The target is the thiamine biosynthesis protein ThiS from Bacillota.

Target sequence: MTIIVNGENINIPESVNTLQDLVHHYNLENKIIVIEQNKEIISQNNYHQQILKNNDVIEIVNFVGGG

Starting nanobody, numbered sequentially along the chain: QVQLVETGGGLVQPGGSLRLSCTASGYTFDDYFDNWVRQAPGKGLEWLSGIYSSDGEAYYVDSVKGRFTISRDNAKNTLYLQMNSLQPDDTAVYFCARIVIPSPGIYEIYWGQGTQVTVSS

Predicted complex (target, then binder):
């Protein structure tokens, strides 16, 4: 599957199906982030349920200094 | 719960200045991280700056260092962003966001409604 993350096309493994899987793929579980999927902010409580689709446009914003 | 309301946006000429305010009300936490985030037309969210309640330590994205200053007035429960030397590229909706960590490994982000800043001659 191919998606766009922060303006870059990426191929993701078939095992990456949800936003939570994508967070894990980037090792962001312990970071404070916001995700937009196709211009819609997705609540972190919904990451496990939010399905990735081919050509999804994903923006991941990391809040720097959180820690 | 926490409610955030931004004010201070508007139209300004290039080279101008604005001060944004974000007033918090509702449930209070001892420790939180207050932030400014903007969204330009047709673009994604851009984190700009954050400040910790505990020690007042402030952080900035490189593109705004020296032009923008984040600050907080604890007595008024109000977050500020002083924006100087504004350019057309700074045109966006500006949001304040409060991050709280109620337990280890869990964080919540509270958002304001946003305030429009337009930099144009």
């Amino acid at each position: 599957m191919t998606i766009i993350v922060n303006g870059e096309n990426i191929n993701i493994p078939e095992s990456v199906n949800t936003l939570q899987d994508l967070v894990h793929h980037y090792n962001l579980e312990n970071k404070i982030i916001v995700i937009e999927q196709n211009k819609e902010i997705i609540s972190q409580n919904n990451y496990h349920q939010q399905i990735l689709k081919n050509n999804d446009v994903i923006e991941i914003v990391n809040f720097v200094g959180g820690g | 719960q926490v409610q955030l309301v931004e004010t201070g946006g508007g139209l300004v000429q290039p080279g101008g200045s604005l001060r944004l305010s974000c007033t918090a009300s509702g449930y209070t936490f001892d420790d939180y991280f207050d932030n400014w985030v903007r969204q330009a037309p047709g673009k994604g969210l851009e984190w700009l700056s954050g400040i910790y309640s505990s020690d007042g330590e402030a952080y900035y994205v490189d593109s705004v260092k020296g032009r923008f200053t984040i600050s907080r007035d604890n007595a008024k429960n109000t977050l500020y962003l002083q924006m100087n030397s504004l350019q057309p590229d700074d045109t966006a909706v500006y949001f304040c966001a409060r991050i709280v960590i109620p337990s280890p490994g869990i964080y919540e982000i509270y958002w304001g409604q946003g305030t429009q800043v337009t930099v144009s001659s």

All structures and binding effects here are computed predictions, not measurements.

## Round 1: Asn35 and Ile99

Checked in silico, N35F with I99V looks like a binder downgrade. In the starting design, our first template, binder Asn35 and Ile99 both rest against target Phe63, and Ile99 also meets target Ile32. The edited binder has no reliable pose. A ring at position 35 may crowd Phe63, but the two edits cannot be separated, and neither is kept.

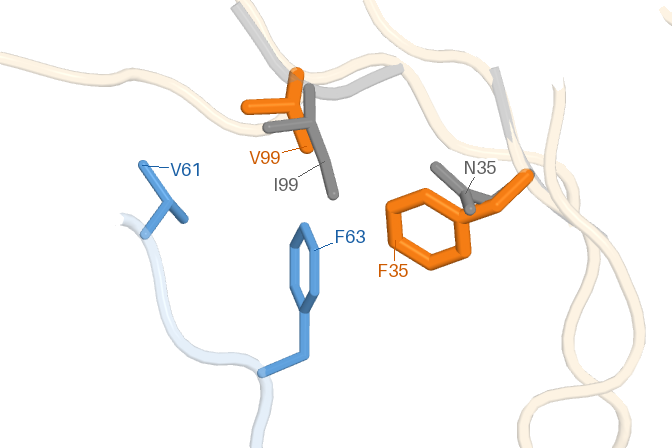
I99V and N35F near target Val61 and Phe63, with the old binder laid onto the new pose, old side chains gray, new ones orange and target residues blue. The close-ups each come from a single predicted structure, whose polar contacts are dashed; a bond that most other predictions lack is treated as absent in the text.

## Round 2: Ile99 and Tyr107

Predicted affinity after I99V and Y107A is reduced, so the template stays. Binder Tyr107 lies against target Ile32 and Gln44 and hydrogen-bonds to the backbone of target Ile33. Alanine offers neither ring nor hydroxyl, a plausible cost, although the new pose is uncertain and I99V may contribute.

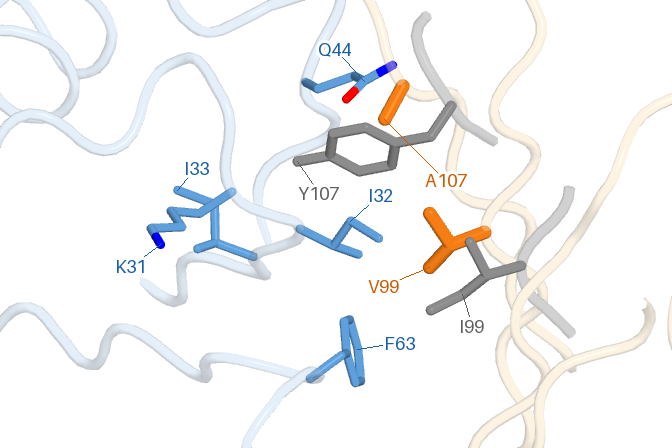
Y107A and I99V beside target Ile32, Ile33, Gln44 and Phe63.

## Round 3: Phe33, Asn35 and Ile99

Introduce F33W, N35F and I99L, and what you get is a steep decline in predicted binding. Binder Phe33 covers target Gly65 and Gly66, while the other two positions border target Phe63. Two larger side chains and a reshaped third may overfill this region, though no dependable pose emerges to show it. All three edits are dropped.

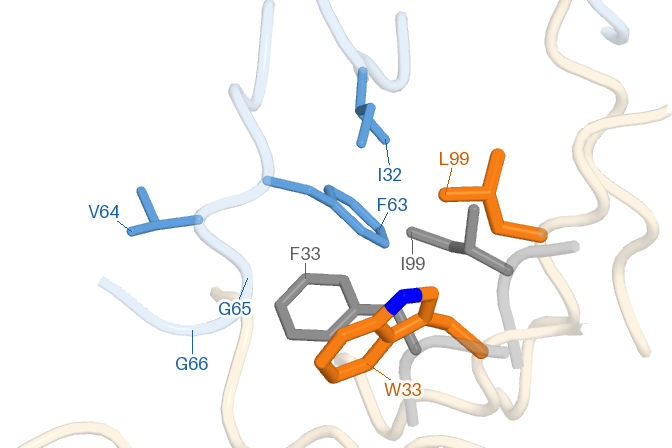
F33W and I99L with target Ile32 and Phe63 through Gly66.

## Round 4: Asn35

On computation, N35V alone looks like a major downgrade and is discarded. Binder Asn35 touches target Phe63, whereas the valine variant cannot be placed with confidence. Valine is similar in size but nonpolar and branched close to the backbone, which suggests that asparagine's shape or polarity matters here.

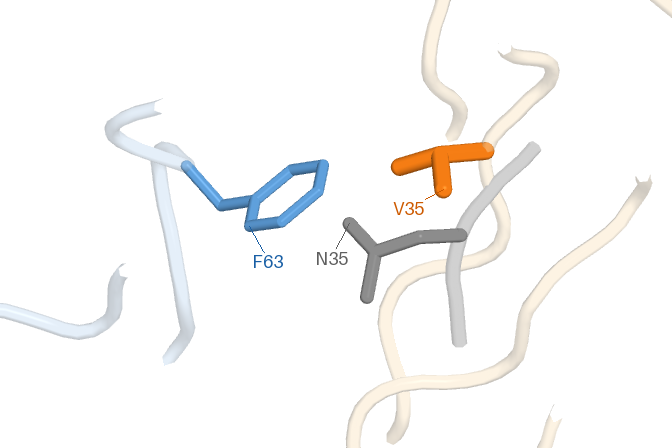
N35V next to target Phe63.

## Round 5: Tyr52 and Ile99

After Y52W and I99A, modelled affinity is improved, and both edits enter the template. Binder Tyr52 hydrogen-bonds to the backbone of target Gly65 and Gly66 and leans on Gly65. Trp52 keeps the Gly65 bond and lies against Gly66. Glycine leaves its backbone exposed, which suits a broad, flat ring.

Binder Ala99 still touches target Ile32 but gives up target Phe63, which now meets binder Phe33 and Ala97. The smaller side chain may let Phe63 settle among these neighbours, though neither edit can be credited alone.

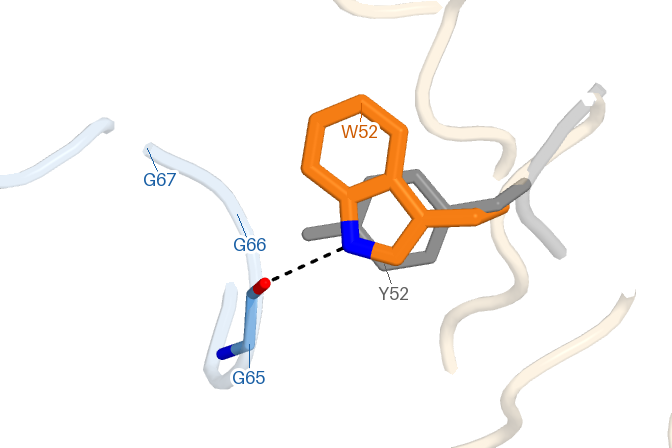
Y52W alongside target Gly65, Gly66 and Gly67.

## Round 6: Phe33, Ala58 and Ile106

Make F33Y, A58I and I106V, and the result is a gain in predicted binding. All three are carried forward. Binder Tyr33 keeps the ring's contacts with target Phe63 through Gly66 and adds a hydrogen bond to the Val64 backbone. Before and after, binder position 58 has no lasting contact and position 106 only grazes target Gln44. The new bond is the likeliest explanation, but it is not isolated.

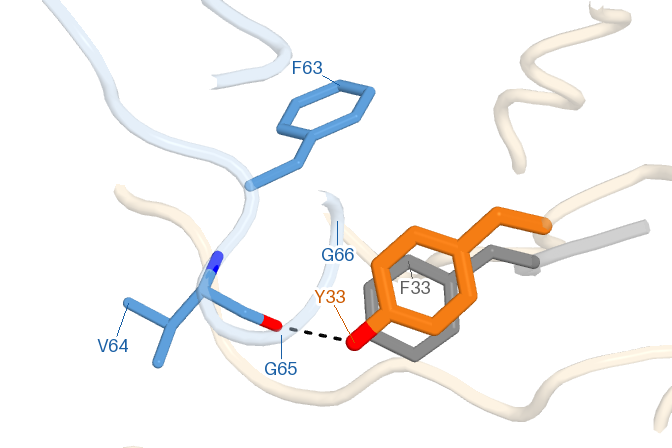
F33Y against target Phe63, Val64, Gly65 and Gly66.

## Round 7: Trp52, Val106 and Tyr107

Tested in silico, W52S, V106S and Y107G look like a severe downgrade, and the template stands. The binder loses one ring from the target's glycine tail and another from target Ile32 and Gln44, while its Val106 has little contact to lose. No trustworthy pose results. Lost packing and a floppier CDR3 loop are both plausible causes.

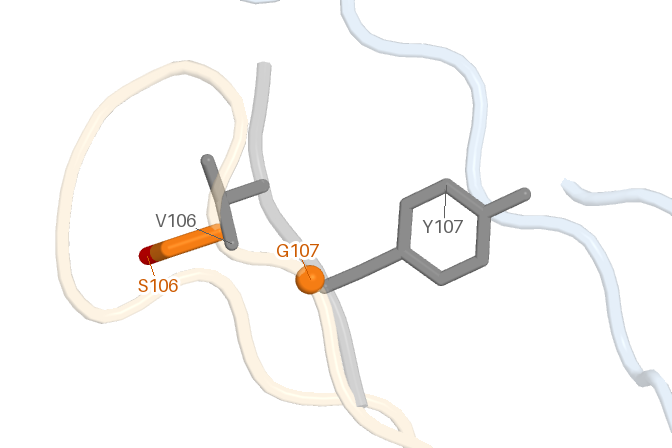
Y107G and V106S, with the old binder laid onto the new pose and no target residue near enough to draw.

## Round 8: Tyr33 and Ala99

Computed affinity after the reversions Y33F and A99I is sharply reduced, so neither is kept. Binder Phe33 lacks the bond to target Val64 and no longer reaches target Phe63. Binder Ile99 regains Phe63, while binder Ala97 loses it. This fits the idea that bulk at position 99 holds the target's ring away from its other partners.

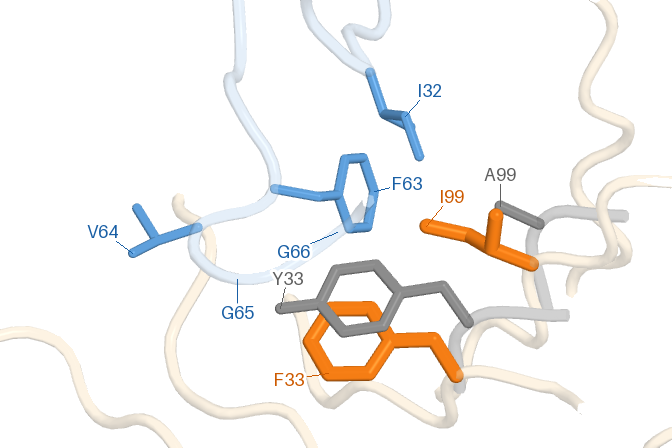
Y33F and A99I with target Ile32 and Phe63 through Gly66.

## Round 9: Asp31 and Tyr33

Introduce D31N with Y33F, and predicted binding declines, leaving the template as it is. Binder position 31 makes no stable contact in either form. Binder Phe33 preserves the packing along target Phe63 through Gly66 but loses the bond to Val64. This points to a useful role for the tyrosine hydroxyl, although removing the charge at position 31 could also matter.

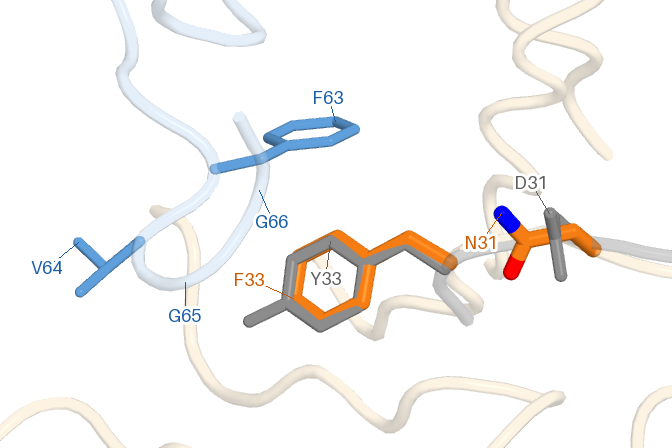
Y33F and D31N, shown with target Phe63 through Gly66.

## Round 10: Ile101, Gly105 and Tyr107

In the calculation, I101W, G105Y and Y107H look like a downgrade and are set aside. Binder Trp101 touches target Ile32, as isoleucine does. Binder Gly105 has a backbone hydrogen bond to target Gln44, which Tyr105 merely brushes. Binder His107 keeps most of tyrosine's contacts, trading packing on Gln44 for another hydrogen bond to it.

Further away, binder Tyr33 and Trp52 lose target Gly66 and pick up target Ile32, which binder Ala99 loses. The loop edits thus seem to disturb the hold on the target's tail.

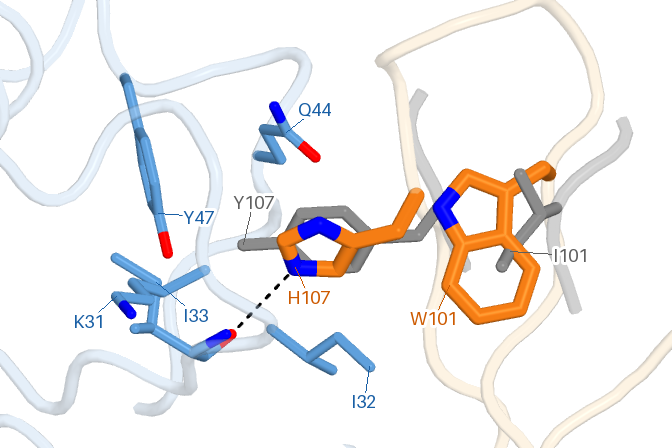
Y107H and I101W among target Lys31, Ile32, Ile33, Gln44 and Tyr47.

## Round 11: Tyr33, Tyr59 and Tyr107

Expected affinity after Y33G, Y59D and Y107L is greatly reduced, and none is retained. Three binder tyrosines go at once: Tyr33 from target Phe63 through Gly66, Tyr59 from target Gly65, and Tyr107 from target Ile32, Ile33 and Gln44. Losing so much aromatic surface probably hurts, but the pose is unresolved and each edit's share is unknown.

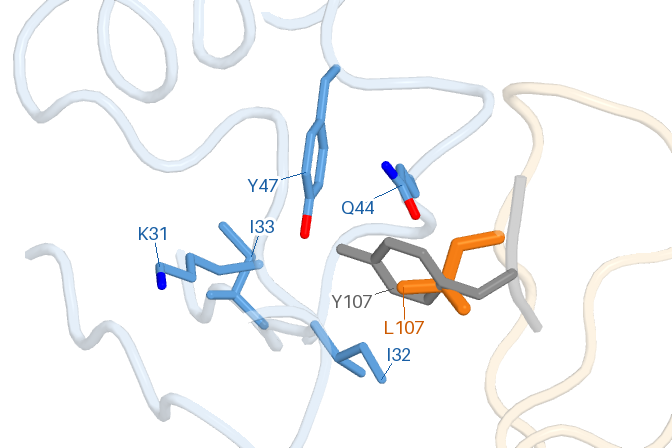
Y107L near target Ile32, Ile33 and Gln44.

## Round 12: Tyr59, Tyr107 and Ile109

Put in Y59K, Y107T and I109K, and modelled binding falls a long way. The template is unchanged. The binder loses rings that meet target Gly65, Ile32 and Gln44, and its Ile109, a hydrophobic partner of target Phe63, becomes charged. Burying a charge is generally costly, but with no credible pose and three edits, that is only one candidate cause.

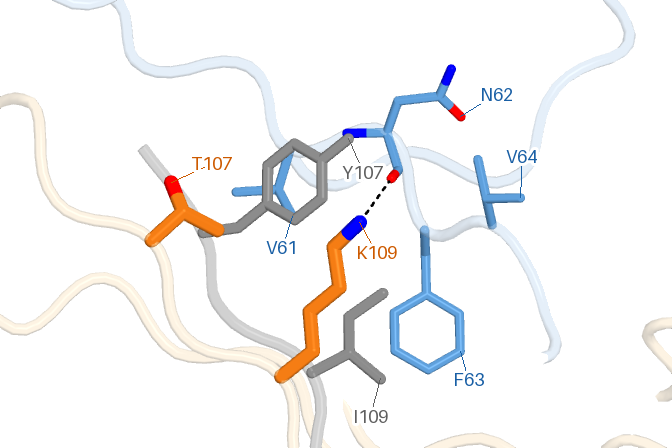
I109K and Y107T with target Val61 through Val64, the old binder laid onto the new pose.

## Round 13: Ala99 and Pro102

Checked computationally, A99V with P102L looks like a large downgrade, and the pair is dropped. Binder Ala99 touches target Ile32, whereas Val99 meets target Val61 and Phe63. Binder Tyr33 meanwhile loses target Phe63, Gly65 and Gly66. Binder position 102 has no persistent contact either way. As in round 8, a larger residue at 99 appears to compete with the ring at 33.

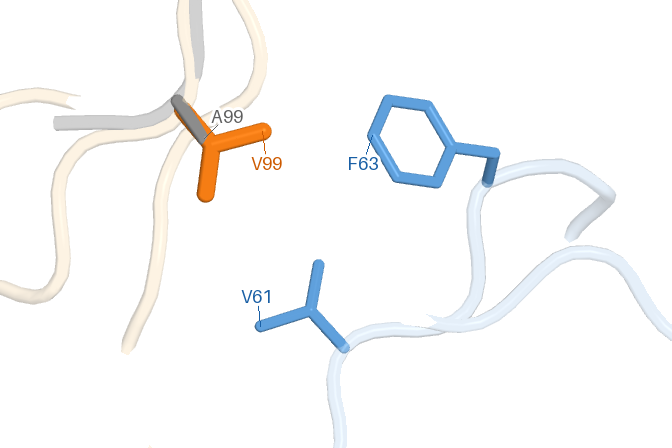
A99V by target Val61 and Phe63, with the old binder laid onto the new pose.

## Round 14: Tyr33

Predicted affinity after Y33V is much reduced, so tyrosine stays. Binder Tyr33 spans target Phe63 through Gly66 and bonds to the Val64 backbone, while valine only skims target Ile32. Binder Trp52 also loses its bond to target Gly65 and its contact with Gly66. This single edit suggests that Tyr33 helps position the tail for Trp52.

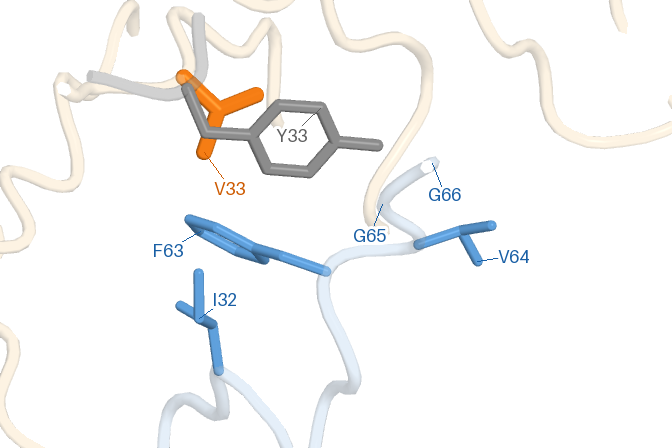
Y33V with target Ile32 and Phe63 through Gly66.

## Round 15: Ile109

Introduce I109K by itself, and what you get is a large decline in computed binding. Binder Ile109 sits against target Phe63, and the lysine variant finds no convincing pose. The greasy surroundings of that ring probably cannot accommodate a charge. The edit is rejected, and it could explain much of round 12.

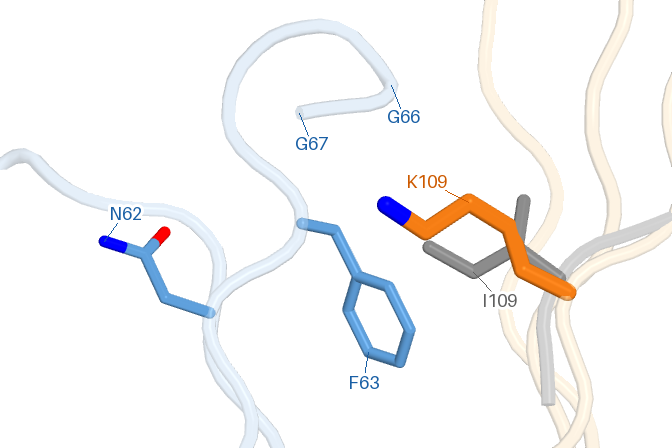
I109K with target Asn62, Phe63, Gly66 and Gly67, the old binder laid onto the new pose.

## Round 16: Asn35

Modelled on the template, N35I looks like a major downgrade and is not adopted. Binder Ile35 still touches target Phe63, but the pose shifts, and binder Tyr33 loses its bond to target Val64 and its packing on Gly65 and Gly66. Together with N35V, this implies that a branched, nonpolar side chain fits poorly here, even beside a hydrophobic target residue.

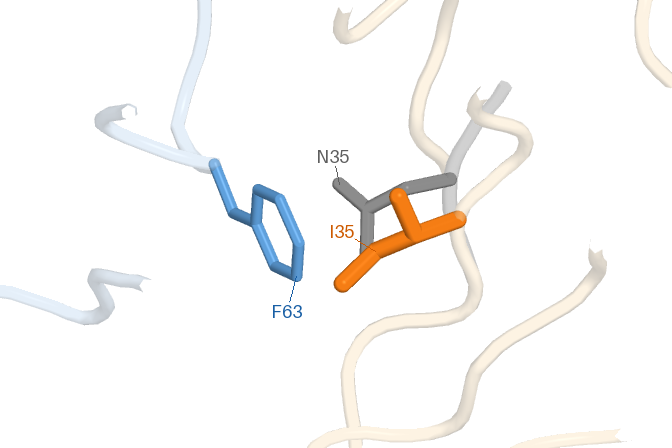
N35I beside target Phe63.

## Round 17: Tyr33, Trp52 and Tyr107

After Y33M, W52L and Y107M, expected affinity is far lower, and the template holds. Each of these binder aromatics combines packing with a hydrogen bond to the target backbone, at Val64, Gly65 and Ile33 respectively. The replacements lack both the flat rings and their hydrogen-bond donors, and the pose becomes uncertain. Hydrophobicity alone appears insufficient for this set of positions.

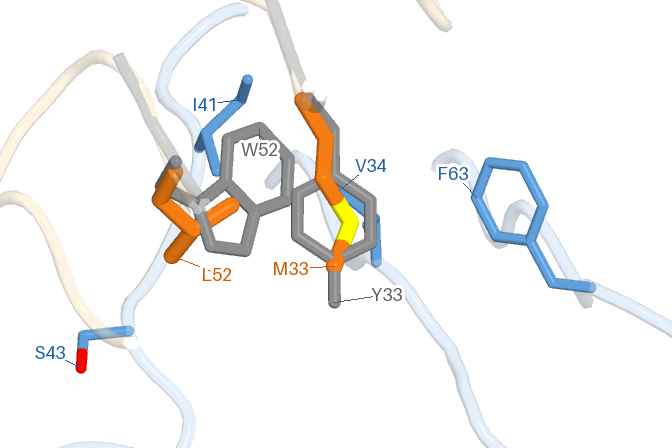
Y33M and W52L with target Val34, Ile41, Ser43 and Phe63, the old binder laid onto the new pose.

## Round 18: Pro102

Make P102L alone, and predicted binding improves, so the edit joins the template. Neither proline nor leucine at binder position 102 touches the target consistently, and the contacts do not explain the gain. The result does point to A99V as the likely source of the loss in round 13.

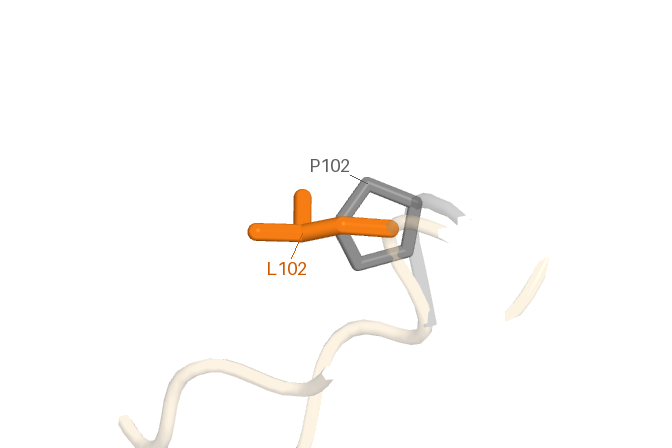
P102L, with no target residue close enough to be drawn.

## What the target wants from a binder

The best design overall carries F33Y, Y52W, A58I, I99A, P102L and I106V. It is predicted to bind far better than the starting nanobody, and its interface is modelled with confidence.

Final sequence: QVQLVETGGGLVQPGGSLRLSCTASGYTFDDYYDNWVRQAPGKGLEWLSGIWSSDGEIYYVDSVKGRFTISRDNAKNTLYLQMNSLQPDDTAVYFCARAVILSPGVYEIYWGQGTQVTVSS

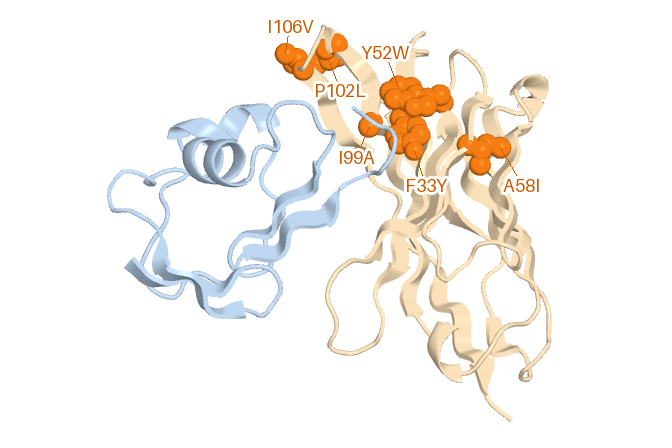
The whole final complex, with the target pale blue, the binder pale orange and side chains that differ from the start as orange spheres.

The predictions favor a largely hydrophobic enclosure for target Phe63, built from binder Tyr33, Asn35, Val37, Trp47, Ala97, Ile109 and Trp111. Within it, they prefer polar asparagine at 35 and nonpolar isoleucine at 109. A small alanine at nearby position 99 seems to leave room for the target's ring.

Along target Val64 through Gly66, they favor aromatics that can also hydrogen-bond to backbone, namely binder Tyr33 and Trp52, with Tyr59 adding packing. Binder Tyr107 plays a similar part at target Ile32, Ile33 and Gln44, helped by the backbone of binder Gly105, although neither position is edited alone. Leucine is favored at binder position 102 without any steady contact.

For the binder, the predictions argue against a charge at 109, branched hydrophobic residues at 35 and, less directly, anything larger than alanine at 99. They also disfavor giving up the hydrogen-bonding rings at 33, 52 and 107, most clearly the tyrosine at 33.